# Mutating a minibinder against an N-acetylgalactosamine-specific PTS IIA component

The target was the N-acetylgalactosamine-specific IIA component of the PTS system from Tepidanaerobacter syntrophicus.

Target sequence: MHIGYIIIGHGEYSVGMFDAINLILGAQNNIKALTFEINESPDELYSKIIQSIDELNCDYYIIFTDILGGTPYNTAALIAEKDPRIEVITGANLPMLLEAILRRDTTTDLNLLKKIIIENAINGIKINSELIKKSYCETNNVDNEGI

Starting binder: SKEADQIALNQVLSKLARIAAKAKKSGKRADLEDARDRLSGNVDQFRSKLKNSKKAILRITVEGEVFELSRERVGLLAKVAQTHANGIEALLAQ

Structure prediction before any mutation:
């Protein structure tokens, strides 16, 4: 099963994400990074997405977008309505994208893949002060339970 | 824990990426060859651990530091290390 990824966001969002992906995981195939610029129409973006799907020539596609309800999301959602090979996931962060790529070549269940990458996206969002507080509590509780 | 496993994965990913990035920034052939050899050595270690152990959690050493990760994660890391090594090899072939 060959899965193609398309990353779309406002301005250079997708370019920055793609750069970080290639830095962390090494050069990746079957990924397209599409910008959405201030002067670009939804129709121009639509055409870029269709061309990217054609160039990728995969069995299935996941389109990742930056924000829910933005033009990248709305345009991708319209395309996905007409093509069951295409899924759209919005609100993408780097942990989501990294996990999606790491698991792509071994996955046999797209629904499970989507759940795992969303789970990983959420789990990567932490407030540092809350992590520090939890660590102190767990250390102190060891004394209460075993010592 | 799930958090500890993900932290270990991210730390190994960063170390592998740093080997490749430093060599690419240098651009010197000797540095690229050293990075490729270190990355290939990691590939060999990870694959050997997967082959020679049936444990659910594997110990790997990367750049002098020891990590414990699930078998699945070590398998994914072997692929990442190989991808980095292939990228360096392509530069050396130029």
């Amino acid at each position: 099963m060959h899965i193609g990824y398309i990353i779309i966001g406002h301005g250079e969002y997708s370019v920055g994400m793609f750069d970080a992906i290639n830095l962390i995981l090494g050069a990746q195939n079957n990924i397209k990074a599409l910008t959405f610029e201030i002067n670009e129409s939804p129709d121009e973006l639509y055409s870029k997405i269709i061309q990217s799907i054609d160039e990728l020539n995969c069995d299935y596609y996941i389109i990742f977008t930056d924000i829910l309800g933005g033009t990248p999301y709305n345009t991708a959602a319209l395309i996905a309505e007409k093509d069951p090979r295409i899924e759209v996931i919005t609100g993408a962060n780097l942990p989501m994208l990294l996990e999606a790529i790491l698991r792509r070549d071994t996955t046999t269940d797209l629904n499970l893949l989507k759940k795992i990458i969303i789970e990983n996206a959420i789990n990567g969002i932490k407030i540092n002060s809350e992590l520090i507080k939890k660590s102190y509590c767990e250390t102190n509780n060891v004394d209460n339970e075993g010592i | 824990s799930k958090e500890a496993d993900q932290i270990a994965l991210n730390q190994v990913l960063s170390k592998l990426a740093r080997i490749a990035a430093k060599a690419k920034k240098s651009g010197k052939r000797a540095d690229l060859e050293d990075a490729r050899d270190r990355l290939s050595g990691n590939v060999d270690q990870f694959r050997s651990k997967l082959k020679n152990s049936k444990k659910a959690i594997l110990r790997i050493t990367v750049e002098g530091e020891v990590f414990e990760l699930s078998r699945e994660r070590v398998g994914l890391l072997a692929k990442v290390a190989q991808t980095h090594a292939n990228g360096i090899e392509a530069l050396l072939a130029q």

All structures and outcomes below were computed, and none was measured in a laboratory.

## Design 1: Q6→V + A17→E + H84→W

Predicted binding was greatly reduced, and the binder could not be placed reliably. Originally, binder Q6 grazed target E99 and N120, A17 rested against target I24, and H84 hydrogen-bonded to the I24 backbone while contacting L25 and G26. A charge beside isoleucine or a bulky indole replacing histidine may have disrupted this largely nonpolar patch.

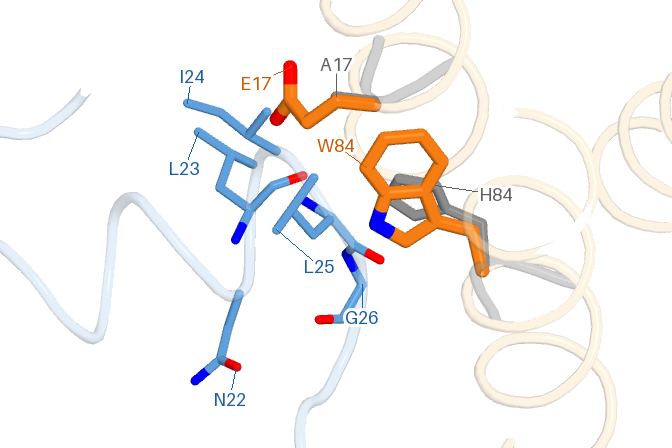
H84→W and A17→E are overlaid on the earlier pose near target N22–G26, with old side chains gray, new ones orange and target residues blue. Only one of the repeated predictions is pictured each time, with dashes for its possible hydrogen bonds; the text goes by what most predictions agree on, which may be fewer bonds.

## Design 2: Q6→N + L13→M + V80→I

The modelled interface deteriorated. On the binder's first helix, N6 gained a hydrogen bond to target N120, but M13 retained only I24 of the target I24–L25 pair that leucine had covered. On the third helix, I80 reached target L102 as well as L25. The lost leucine contact may have outweighed these gains.

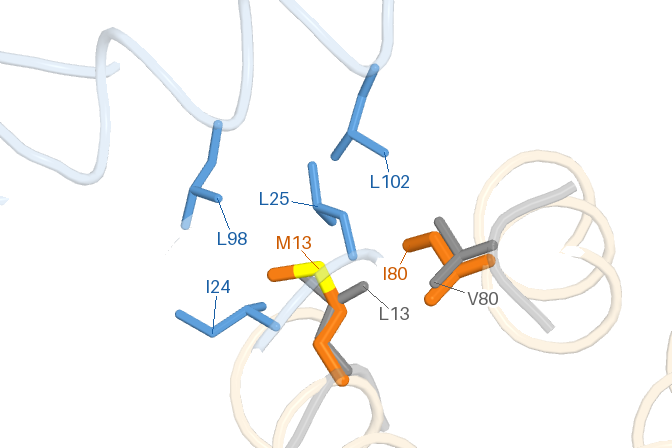
V80→I and L13→M are shown with target I24, L25, L98 and L102.

## Design 3: S14→F + L32→R

Predicted binding was essentially unchanged. Binder F14 met target I24, where serine had made no lasting contact, while position 32, on the second helix, engaged the target with neither side chain. Binder E3 also settled against target K126, and Q6 hydrogen-bonded to target N123. These additions brought no evident benefit, and the starting binder remained the running best.

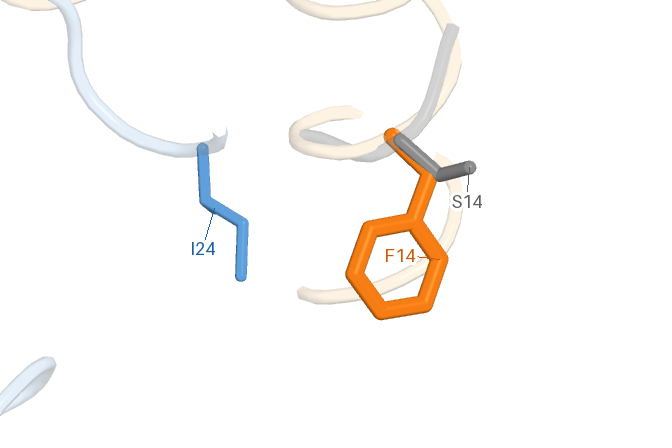
S14→F is shown beside target I24.

## Design 4: Q6→K + A21→S + E72→D

This design came out about level with the running best and was set aside. Binder K6 only brushed target N120 and N123, and S21 grazed target L23 as alanine had. The shorter D72 preserved glutamate's salt bridge to target R103, so little changed chemically at the interface.

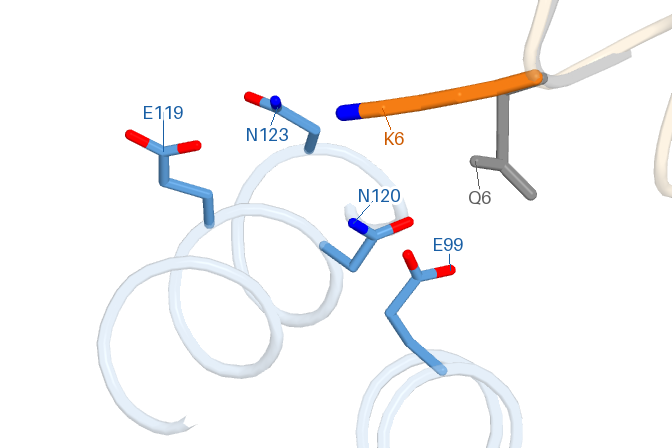
Q6→K is shown with target E99, E119, N120 and N123.

## Design 5: L13→W + K79→N + H84→F

These mutations were predicted to destabilize the complex severely, leaving no dependable binding geometry. Binder K79 had lacked a stable target contact, whereas L13 and H84 both lay against the target's I24–G26 stretch. Phenylalanine cannot supply histidine's side-chain hydrogen bond, and tryptophan needs much more room than leucine, making both plausible causes.

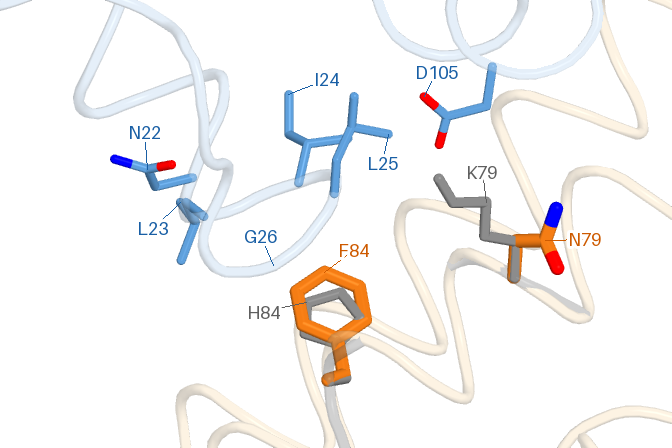
H84→F and K79→N are overlaid on the earlier pose near target N22–G26 and D105.

## Design 6: Q6→R + E72→L + V80→L

A much weaker binder was expected, and its position on the target was uncertain. The mutations enlarged the lightly engaged binder Q6, removed the salt bridge from E72 to target R103, and lengthened V80, which had sat against target L25. Leucine may have fitted poorly in valine's space, although its effect was not isolated.

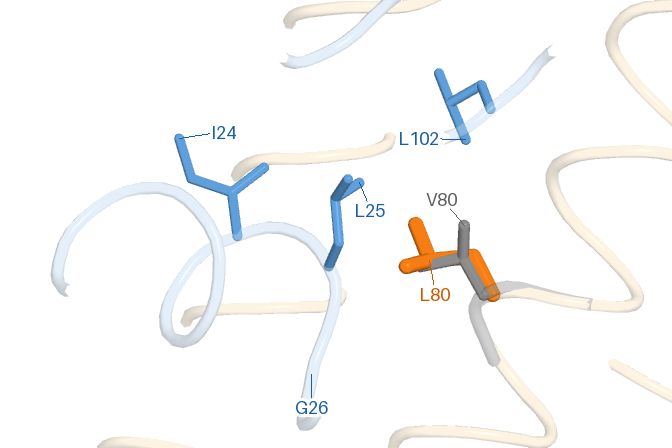
V80→L is shown with target I24, L25, G26 and L102.

## Design 7: A21→R + H84→R

The pair fell far behind in the prediction. Binder R21 pressed against target L23, which alanine had only skimmed, and R84 hydrogen-bonded to the backbones of L23 and I24. However, histidine's contacts with target L25 and G26 disappeared, as did that of binder T83 with G26. Backbone hydrogen bonding apparently could not replace a close fit against this stretch.

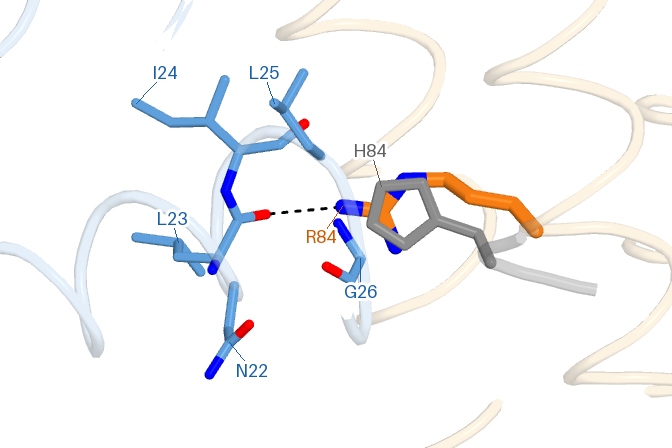
H84→R is shown with target N22–G26.

## Design 8: L32→R + L76→Q

Predicted binding was improved, and this design became the running best. Binder R32 again made no lasting target contact, and Q76 lay against target L102 just as leucine had. Glutamine might suit a site bordered by the charged target R103, but the contacts did not explain the gain or show which mutation produced it.

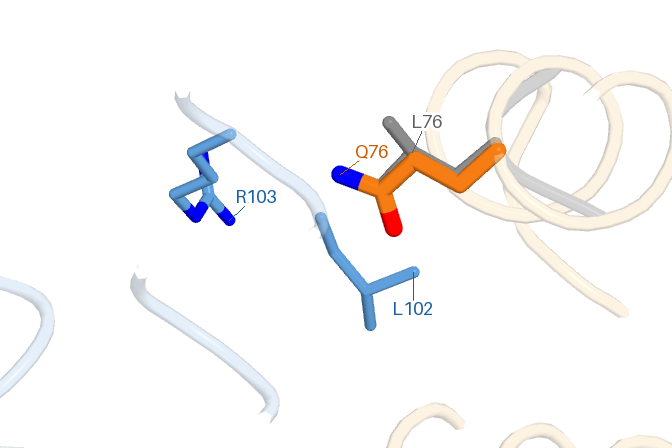
L76→Q is shown with target L102 and R103.

## Design 9: E3→Q + E72→D + Q76→L

Relative to design 8, the modelled interface deteriorated. Binder position 3 lost its charge and stayed loosely engaged, brushing target N123 and K126 instead of K126 and L131. D72 kept the salt bridge to target R103, and L76 still met L102. The decline was consistent with glutamine being preferable to leucine at 76, though the other mutations could have contributed.

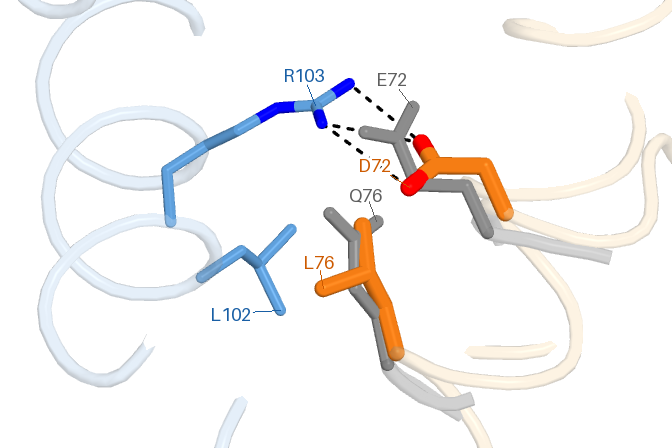
Q76→L and E72→D are shown with target L102 and R103.

## Design 10: E72→L + R73→L

The two leucines were predicted to destabilize the complex. Binder E72 had formed a salt bridge with target R103, and R73 with target E99, despite lying near the like-charged R103. L72 now only grazed R103, and L73 had no stable partner. New contacts from binder E3 to target K126 and Q6 to N123 apparently did not compensate for the lost charge pairing.

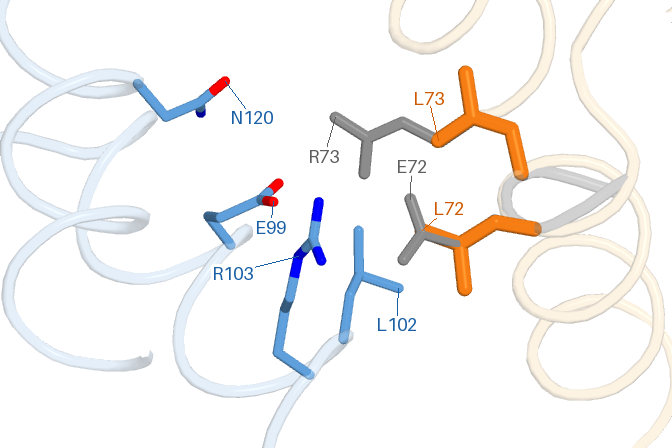
R73→L and E72→L are shown with target E99, L102, R103 and N120.

## Design 11: E3→W + L13→W

Predicted binding was sharply reduced. Binder W3 only skimmed target N123 and L131, losing glutamate's slight contact with K126. W13 kept leucine's partners, target I24 and L25, and extended to L98 and L102. Wider hydrophobic contact thus accompanied a poorer result, perhaps because the indole hindered the seating of the binder's helices.

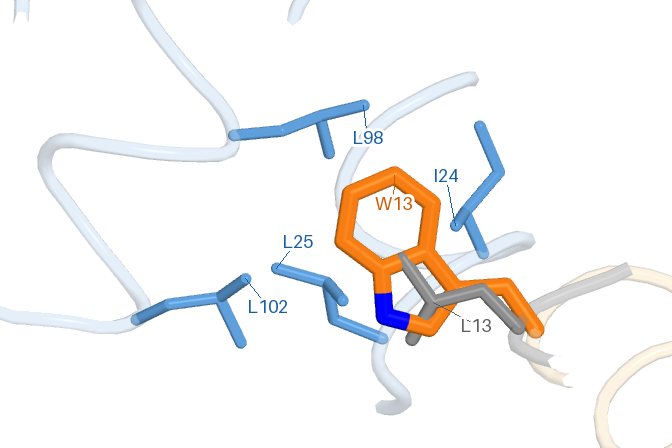
L13→W is shown with target I24, L25, L98 and L102.

## Design 12: E3→D + E72→I + Q76→M

This design came out ahead of design 8 and replaced it as the running best. Where glutamate had been loosely engaged, the shorter binder D3 formed a hydrogen bond to target N123 and a salt bridge to K126. The flexible M76 lay against target R103 as well as L102. Either gain may have contributed. I72 gave up the salt bridge to R103, showing that this pairing was dispensable here.

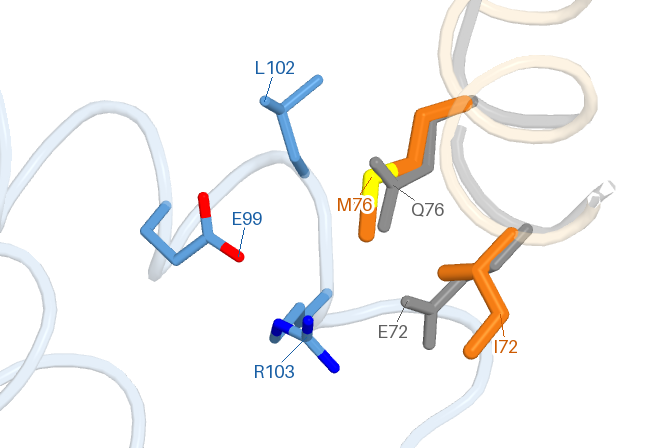
Q76→M and E72→I are shown with target E99, L102 and R103.

## Design 13: D3→M + R73→K

Compared with design 12, this was expected to be a weaker binder. Binder M3 traded aspartate's polar bonds with target N123 and K126 for nonpolar contact with L131. K73 lost arginine's salt bridge to target E99 yet stayed near R103, presumably retaining the repulsion without the attraction. Either loss could account for the decline.

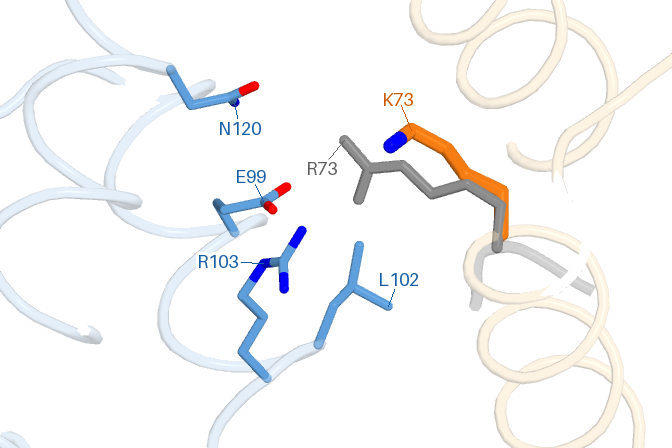
R73→K is shown with target E99, L102, R103 and N120.

## Design 14: D3→E + Q6→R

Predicted binding was about the same, so design 12 was retained. Binder E3 merely brushed target N123 and K126, to which aspartate had bonded. R6, replacing a lightly engaged glutamine, formed a salt bridge to target E119, hydrogen-bonded to N120 and lay along N123. The gain and the loss may have cancelled.

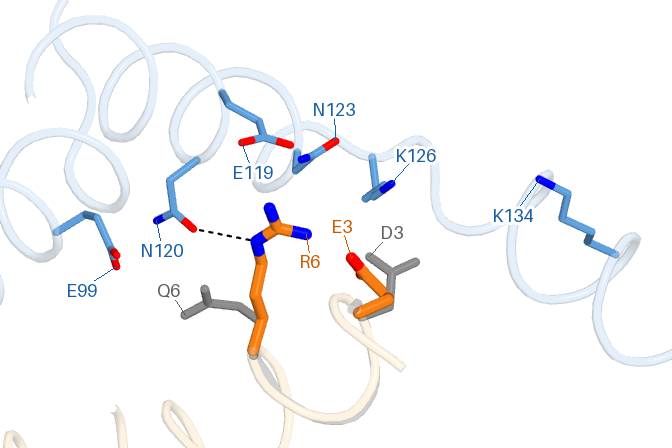
Q6→R and D3→E are shown with target E99, E119, N120, N123, K126 and K134.

## Design 15: D3→Q + A17→W

The modelled interface deteriorated markedly. Binder Q3 lost aspartate's hydrogen bond and salt bridge, only grazing target K126 and L131. W17 contacted target L23 in addition to alanine's partner, I24. Because losing D3 had cost less in designs 13 and 14, crowding by the tryptophan was a reasonable suspect.

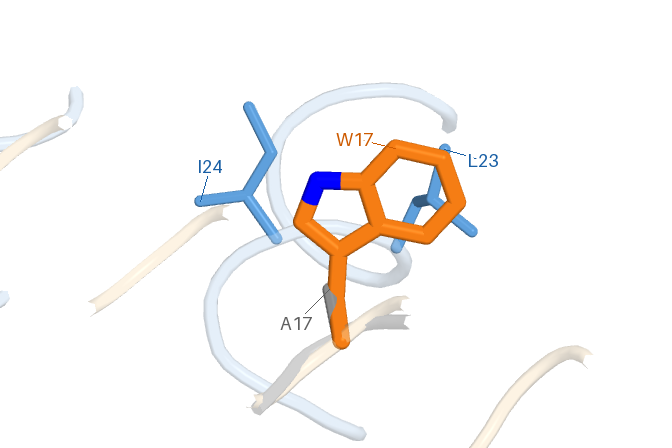
A17→W is shown with target L23 and I24.

## Design 16: L13→Y + K79→V + V80→L

This combination finished far behind in the prediction, without a trustworthy placement. Binder K79 had only skimmed target D105 and T106, but L13 had covered target I24 and L25, and V80 had also met L25. Enlarging both residues may have overfilled the space around L25.

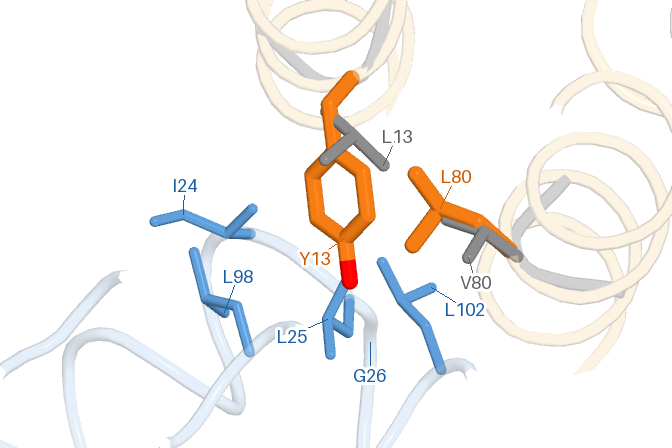
L13→Y and V80→L are overlaid on the earlier pose near target I24–G26, L98 and L102.

## Design 17: K2→H + L13→W + M76→F

Predicted binding was greatly reduced, and no reliable arrangement emerged. Binder K2 had only lightly contacted target E119. Rigid rings replaced L13, against target I24 and L25, and M76, against target L102 and R103. Tryptophan at 13 had accompanied large losses before, so the effect of F76 remained unclear.

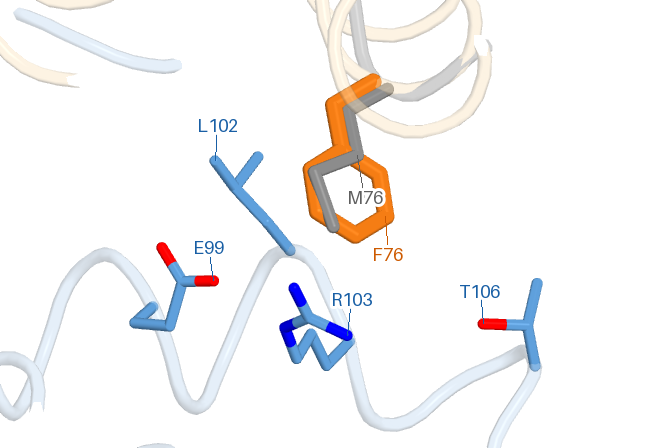
M76→F is shown with target E99, L102, R103 and T106.

## What the predictions favor

Design 12 was the best overall, carrying E3→D + L32→R + E72→I + L76→M. It came out far ahead of the starting binder, with a confidently modelled interface.

Final binder: SKDADQIALNQVLSKLARIAAKAKKSGKRADREDARDRLSGNVDQFRSKLKNSKKAILRITVEGEVFELSRIRVGMLAKVAQTHANGIEALLAQ

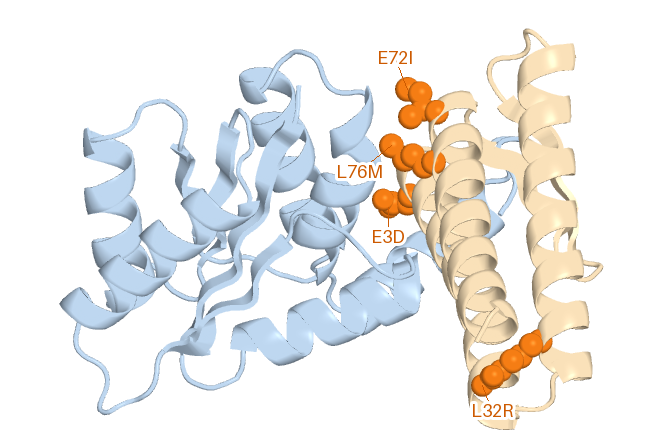
The final complex is shown with the target pale blue, the binder pale orange and the side chains that differ from the start as orange spheres.

Against target I24–G26, the predictions favored compact nonpolar binder residues at L13, A17 and V80, with T83 beside G26 and H84 combining a close fit with a hydrogen bond to the I24 backbone. Every design that altered position 13, 17, 80 or 84 fell behind, although always with accompanying mutations.

Around this patch, the favored binder had a short acidic residue at 3 for target N123 and K126, arginine at 73 for target E99, and flexible methionine at 76 across target L102 and R103. Position 72 did not need a charge. The predictions argued chiefly against replacing H84, giving up the salt bridge from R73, and putting bulky aromatics at 13 or 17, even where they touched more of the target.